The starting design is a 66-residue minibinder with two helices, the second of which lies across strands and loops of its target, a phage portal protein from Bacillota.

Starting design: SMSPEKRRAVRELRRKLRKAIARVPRMLEELKNVKGGKRMKLKAEILDAQFEVWGMKKELRRMLAQ

Target: MDIYLSINNREQVIRLPVVPKEIKIQSDMDNTTFNTITLGDIKLIGLPALKTVSIQSFFPQQEYSFTRDKTYKGWEYVEIIVAWKARREPIRLIITETPINMACTIESFEYGPQDGTGDVYYTLSLSEFKFVQLEQRSV

The predicted pose of the binder on its target:
Amino acid sequence: MDIYLSINNREQVIRLPVVPKEIKIQSDMDNTTFNTITLGDIKLIGLPALKTVSIQSFFPQQEYSFTRDKTYKGWEYVEIIVAWKARREPIRLIITETPINMACTIESFEYGPQDGTGDVYYTLSLSEFKFVQLEQRSV
Amino acid sequence: SMSPEKRRAVRELRRKLRKAIARVPRMLEELKNVKGGKRMKLKAEILDAQFEVWGMKKELRRMLAQ
């Protein structure tokens, strides 16, 4: 299983060097609970909220045998993602061996040293990006 | 305020953009009739097309702003 991030239809692609211990998509419903005197609480079923994903891992500054990609090191990955965030464009998240292939916005990117090794630990928070459809009415 | 070369490039990009925009609704309609592995492939192709439209719109805005 590998995780790829890309921008602008693969203008630049990165393969995450260390796969996180787990990666989960959060898919919430925007439901409303309505309290009634007679029936107690009842649920009004809403629409799905935008999916969200949080990636927590590290960028190796040194080579490890478990590293999946060695194109960049440590802070170089940070520079790339910071540059992507500054472009204010959607990115693409692909997780191989799963159906996950979606456009995302970067909600937040937290990064820094943690253990004195020079490795850069990070949390990347992504939300689903829906392209606005220019559907034409039949005339 | 545009050079002839830039005016030609803008016209060409607008033409390509119109074609790209027109493909997306057609692909979404096709998706309704596709299942299994072909459905996943078509979804990926639709996403490629949507990113292409987004990128062309951005480039056009950049060219028009100088």

Every structure and binding effect here is predicted by evaluating modelled interfaces, and none is measured.

The binder's Leu47, Gln50, Phe51 and Trp54 gather around target Phe131, with Phe51 and Trp54 also covering target Pro90. Salt bridges flank this patch, joining binder Asp48 to target Arg10 and Arg92, and binder Lys58 to target Glu89. Each round mutates the best design so far, called the incumbent. Residues belong to the binder unless marked as the target's.

Q: Does Gln50 to Leu sacrifice predicted binding strength?

A: Yes, predicted strength is lost. Gln50, on the second helix, rests against target Phe131. Leucine might seem a natural partner for that ring, but the variant cannot be placed reliably, so its contacts offer no explanation.

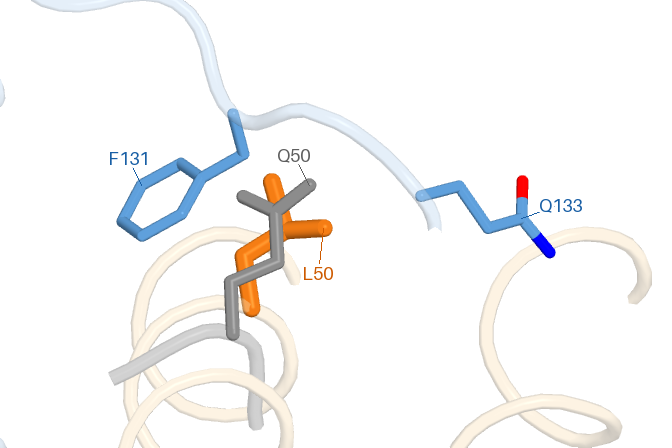
Gln50 to Leu beside target Phe131 and Gln133, with the old side chain gray, the new one orange and target residues blue. Only one of the repeated predictions is pictured each time, with dashes for its possible hydrogen bonds; the text goes by what most predictions agree on, which may be fewer bonds.

Q: Taken together, are Leu28 to Tyr, Gln50 to Met, Phe51 to Tyr and Glu52 to Ala favourable or unfavourable for binding?

A: Unfavourable, by prediction, and no dependable pose emerges. Leu28 and Glu52 have little contact to lose, while Gln50 meets target Phe131 and Phe51 nestles among target Pro90, Ile91, Ala103 and Phe131. Burying a tyrosine hydroxyl there may be costly, though that mutation is not tested alone.

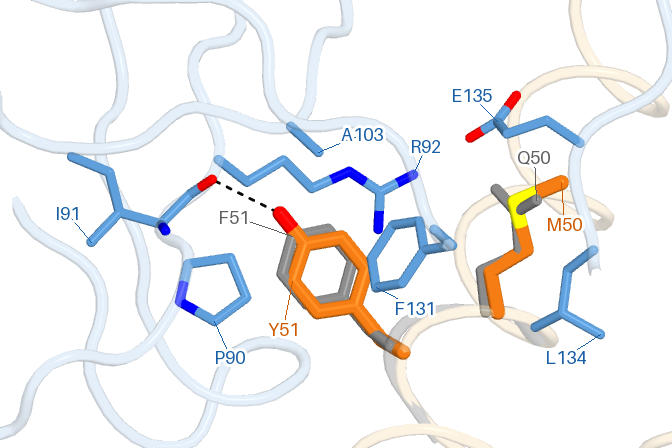
Phe51 to Tyr and Gln50 to Met, with target Pro90, Arg92, Ala103 and Phe131.

Q: Does Gly55 to Tyr weaken or strengthen the binder's grip?

A: It strengthens the predicted grip, and this variant becomes the incumbent. Glycine, lacking a side chain, only grazes target Asn8. Tyrosine reaches from the second helix to lie against target Asn8 and Glu89, hydrogen bonding to the backbone of the former and also to the latter. Nearby, Trp54 gains contact with target Glu89. The ring probably fills vacant space while its hydroxyl suits the polar surroundings.

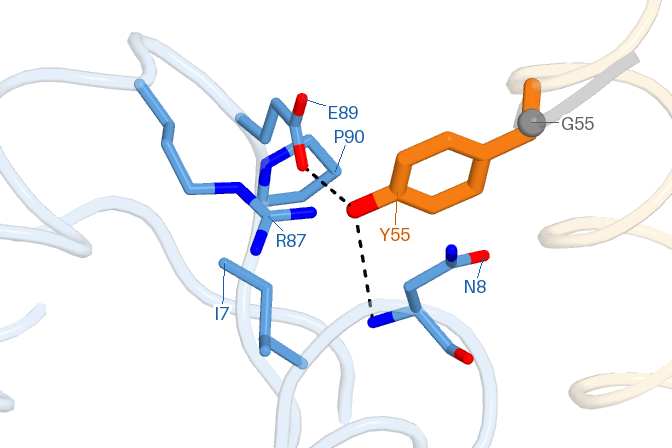
Gly55 to Tyr, with target Asn8, Glu89 and Pro90.

Q: Would Ala44 to Glu, Phe51 to Arg, Glu52 to Ser and Tyr55 to Arg make the design bind any differently from the incumbent?

A: Yes, it is expected to bind far more weakly. Ala44 sits by target Arg92 and Glu52 at the fringe, but the likelier trouble is exchanging two well-packed rings for positive charges, one beside that same target arginine. Without a trustworthy pose, this remains an inference.

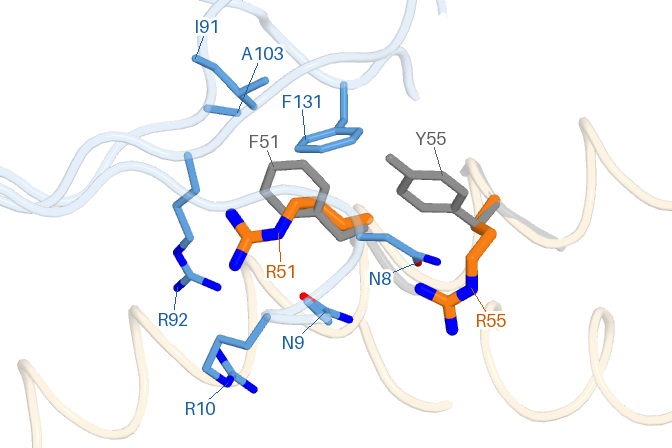
Phe51 to Arg and Tyr55 to Arg, overlaid on the earlier pose near target Asn8, Arg92 and Phe131.

Q: Is the variant with Val10 to Ile, Glu12 to Ala, Arg39 to Gly and Lys57 to Leu a poorer binder than the incumbent?

A: No, it is a better predicted binder, and all four mutations carry forward. Positions 10, 12 and 39 make no lasting target contact before or after, while Leu57 newly brushes target Leu134 and Val139. The first helix also gains contacts: Arg14 and Leu17 with target Val139, and Arg18 with target Gln136. A nonpolar leucine may help the target's C-terminal tail settle there, but the credit belongs to the set.

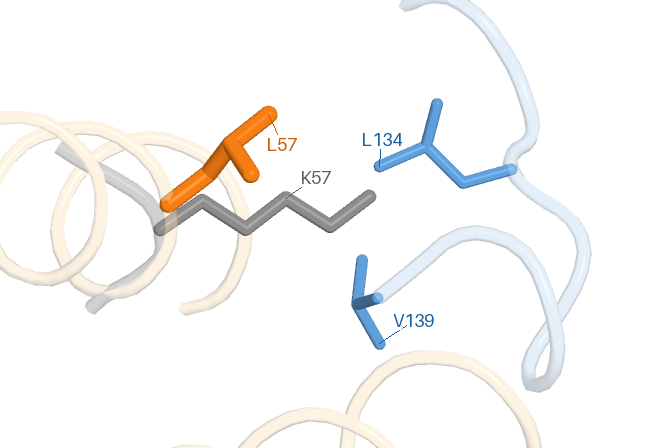
Lys57 to Leu, with target Leu134 and Val139.

Q: Is the Lys38 to Glu variant going to bind worse?

A: No, it is predicted to bind about equally, and the incumbent stays. Neither side chain at this second-helix position steadily touches the target, which probably explains why reversing the charge matters so little.

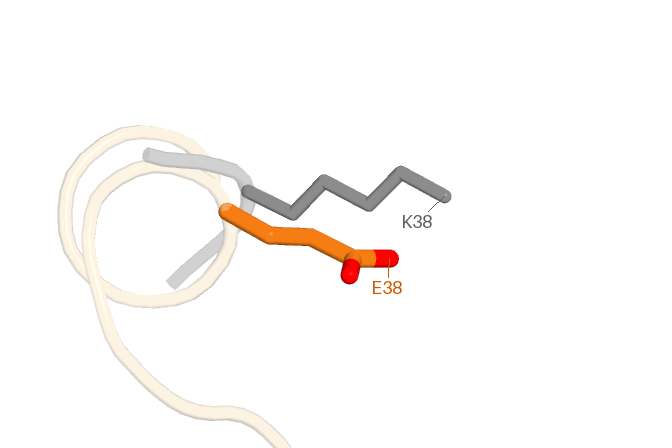
Lys38 to Glu, with no target residue near enough to draw.

Q: Do Arg18 to Lys, Ile21 to Lys, Pro25 to Gln and Trp54 to Phe sacrifice binding strength?

A: Yes, a great deal of predicted strength. Phe54 keeps the tryptophan's partners, but the first helix largely lets go. Lys18 loses the arginine's packing and its hydrogen bond to the backbone of target Val139. Lys21 only skims the tail that isoleucine packed against, and Gln25 scarcely reaches the proline's partner, target Gln133. Losing hold of the tail seems the likely cause.

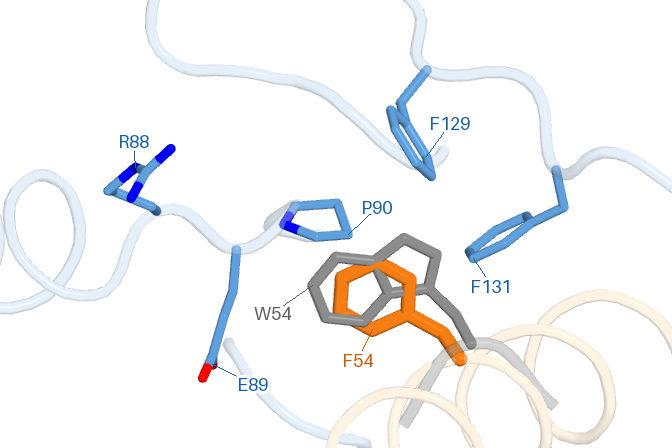
Trp54 to Phe, with target Glu89, Pro90, Phe129 and Phe131.

Q: Is the combination of Arg14 to Phe, Ala22 to Thr, Asp48 to Asn and Tyr55 to Gln favourable or unfavourable?

A: Strongly unfavourable for predicted binding, with the placement left uncertain. In the incumbent, Arg14 and Ala22 both touch the target's tail. Neutral asparagine cannot reproduce the salt bridge from Asp48 to target Arg92, and glutamine lacks the ring of Tyr55, so several losses may add up.

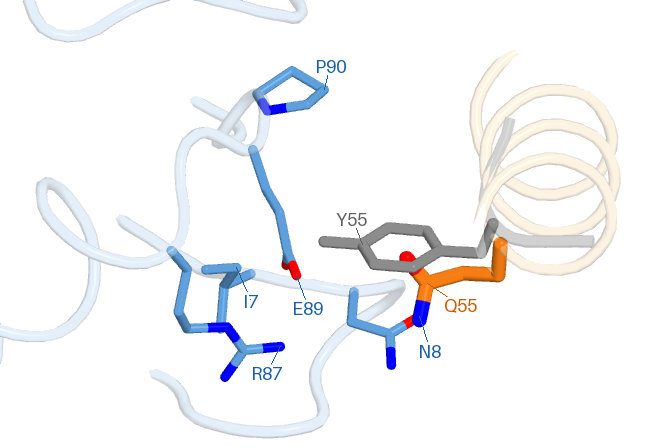
Tyr55 to Gln, overlaid on the earlier pose near target Asn8 and Glu89.

Q: Do Leu17 to Phe, Ile21 to Lys, Tyr55 to Leu and Lys58 to Leu weaken or strengthen the grip?

A: They greatly weaken the computed grip, and no convincing pose is found. Leucine side chains can supply neither the hydrogen bond nor the salt bridge that Tyr55 and Lys58 offer target Glu89. Added bulk at 17 and charge at 21 may also disturb packing against target Val139.

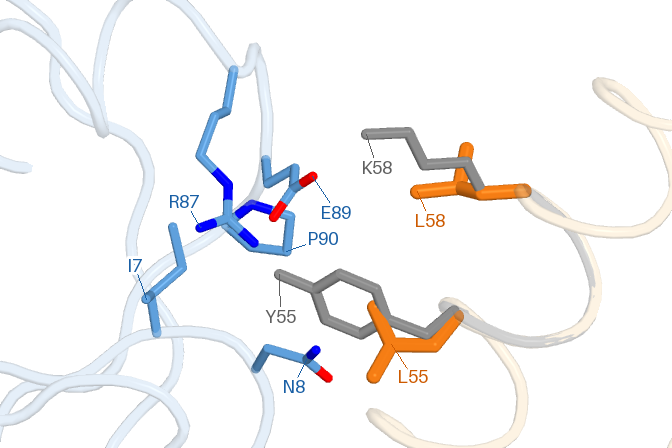
Tyr55 to Leu and Lys58 to Leu, overlaid on the earlier pose near target Asn8, Arg87 and Glu89.

Q: Would Gln50 to Met alone leave the design binding any differently?

A: Yes, far more weakly in the prediction. Methionine still lies against target Phe131, but Arg14 and Arg18 lose their contacts with the tail. Since leucine also fares worse here, glutamine's polar amide may matter, although no hydrogen bond is seen to confirm this.

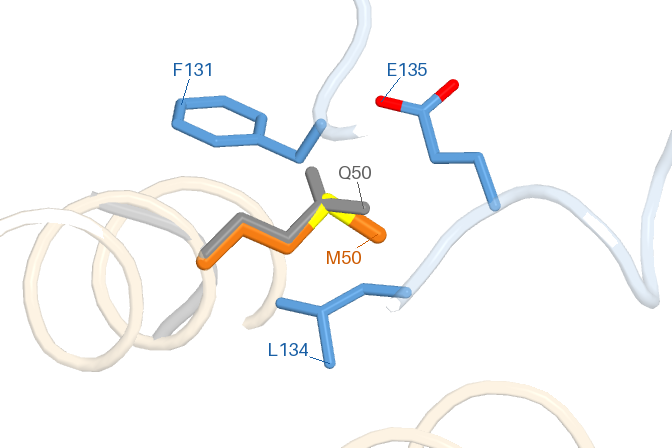
Gln50 to Met, with target Phe131, Leu134 and Glu135.

Q: Do Arg18 to Lys, Leu47 to Met, Phe51 to Val and Glu52 to Leu make a poorer binder?

A: Yes, a much poorer predicted binder, whose position is unresolved. Valine is probably too short to fill the space Phe51 occupies between target Pro90, Ala103 and Phe131. The neighbouring packing of Leu47 and the tail contacts of Arg18 are also at stake, whereas Glu52 only grazes target Asn9.

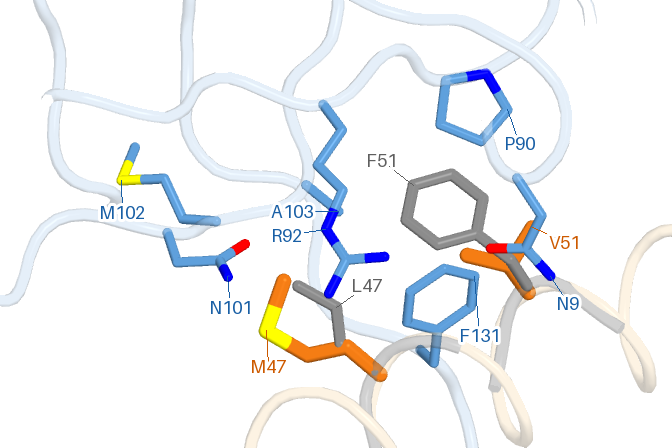
Phe51 to Val and Leu47 to Met, overlaid on the earlier pose near target Pro90, Arg92 and Phe131.

Q: Is the variant with Leu28 to Glu, Lys35 to Ser, Gly39 to Arg and Met40 to Leu going to bind worse?

A: No, it is predicted to bind better and becomes the incumbent. Leu40 rests on target Pro99 just as methionine did, and the other positions, including 35 in the loop, still make no steady target contact. The contacts therefore do not explain the gain. Restoring arginine in place of flexible glycine might stabilise the second helix.

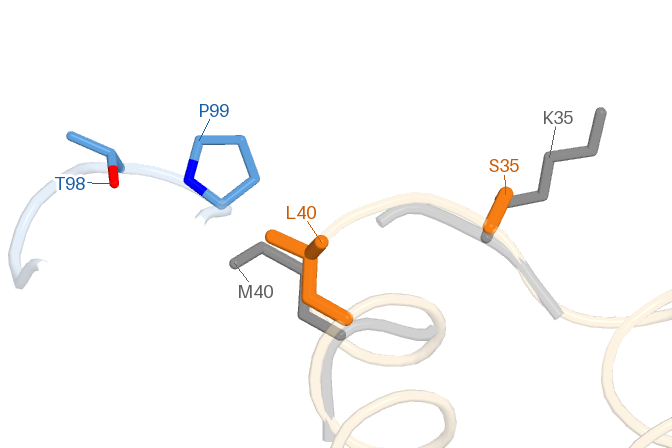
Met40 to Leu and Lys35 to Ser, with target Thr98 and Pro99.

Q: Do Leu17 to Ile, Asp48 to Leu, Gln50 to Phe and Glu52 to Phe cost binding strength?

A: Yes, predicted strength falls sharply, and no reliable pose remains. Leucine cannot pair with target Arg92 as Asp48 does, and Gln50 again gives way to a nonpolar residue. Either could hurt, as could the changes at 17 and 52, beside target Val139 and Asn9 respectively.

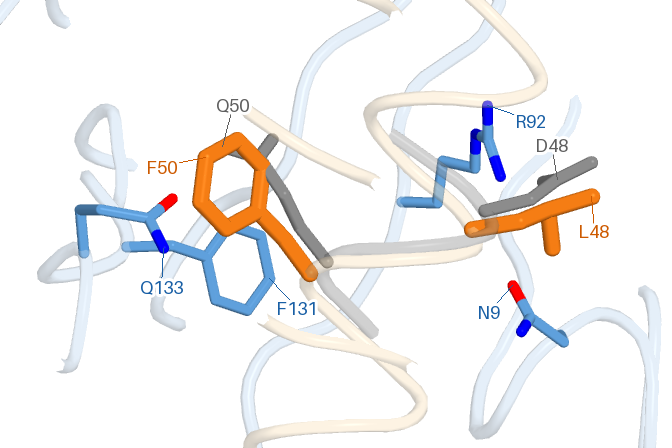
Gln50 to Phe and Asp48 to Leu, overlaid on the earlier pose near target Asn9, Arg92 and Phe131.

Q: Are Leu47 to Phe, Asp48 to Glu, Phe51 to Trp and Val53 to Tyr jointly favourable or unfavourable?

A: Highly unfavourable, as computed. Every replacement is larger, both in the patch around target Arg92 and Phe131 and at 53, which brushes target Leu134. Crowding is plausible, but the pose is too uncertain to show it.

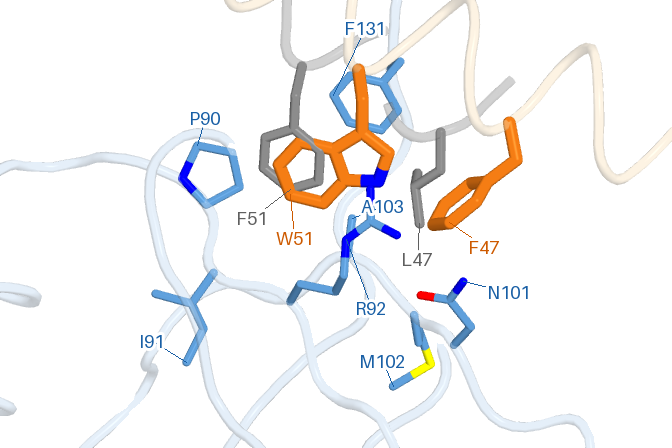
Phe51 to Trp and Leu47 to Phe, with target Pro90, Arg92, Ala103 and Phe131.

Q: Do Arg14 to Ser, Leu47 to Met, Asp48 to Ser and Trp54 to Met loosen or tighten the grip?

A: The modelled grip loosens greatly, leaving no clear placement. Short, neutral serines are unlikely to replace Arg14 against target Val139 or Asp48 against target Arg92. Flexible methionines may also fit around target Phe131 less well than leucine and tryptophan.

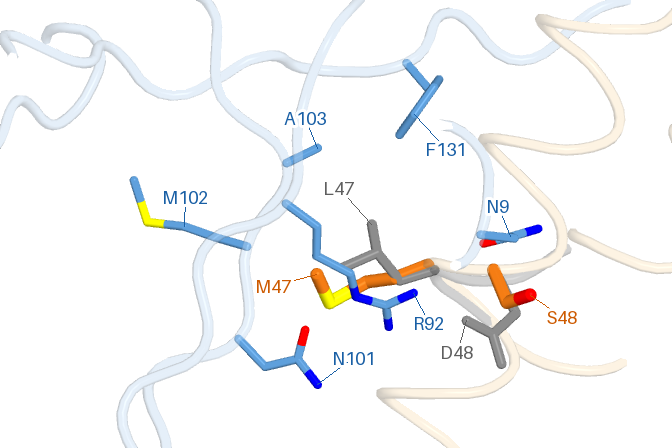
Leu47 to Met and Asp48 to Ser, overlaid on the earlier pose near target Arg92, Asn101 and Phe131.

Q: Would Arg18 to Lys, Ile21 to Lys, Tyr55 to Glu and Lys58 to Gln change how strongly the design binds?

A: Yes, predicted binding is far weaker. Lys18 lets go of the tail, and Lys21 retains only target Gln133. Glu55 still touches target Asn8 but loses the tyrosine's hydrogen bonds, while Gln58 gives up the salt bridge to target Glu89. Losses on both helices probably contribute.

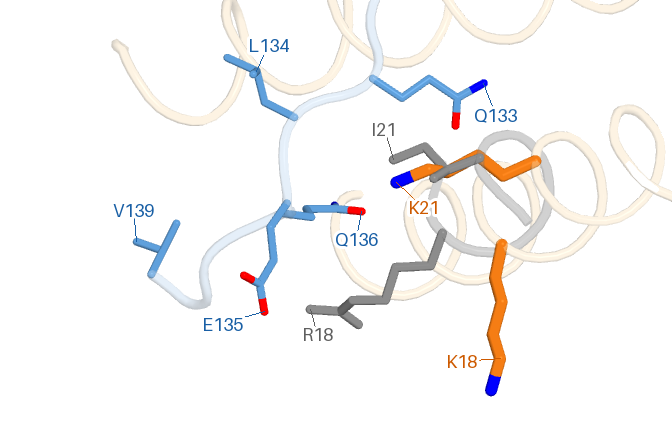
Ile21 to Lys and Arg18 to Lys, with target Gln133, Leu134, Gln136 and Val139.

The best design is the incumbent from round twelve, predicted to bind far better than the start, with a confidently modelled interface. It carries Val10 to Ile, Glu12 to Ala, Leu28 to Glu, Lys35 to Ser, Met40 to Leu, Gly55 to Tyr and Lys57 to Leu, with position 39 back at arginine.

Final design: SMSPEKRRAIRALRRKLRKAIARVPRMEEELKNVSGGKRLKLKAEILDAQFEVWYMLKELRRMLAQ

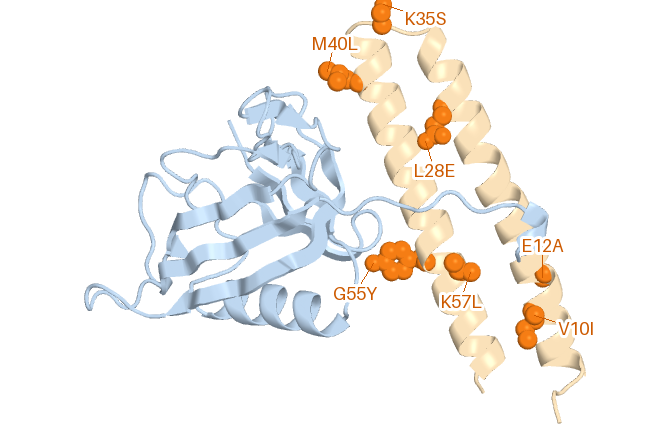
The final complex, with the target pale blue, the binder pale orange and side chains that differ from the start as orange spheres.

The predictions favour a nonpolar centre of Leu47, Phe51 and Trp54 over the patch formed by target Pro90, Arg92, Ala103 and Phe131. Around it they favour polar partners: Asp48 for target Arg92, Lys58 for target Glu89, glutamine at 50, and tyrosine at 55 for target Asn8 and Glu89. On the first helix, they favour Arg18 and a nonpolar Ile21 holding the target's tail, supported by Arg14, Leu17 and Ala22. The preferences at 50 and 55 rest on single mutations, while the others are inferred from contacts and combined changes. On that evidence, the changes to avoid are charging or resizing the centre, removing the flanking salt bridges, making position 50 nonpolar, and placing lysines at 18 and 21.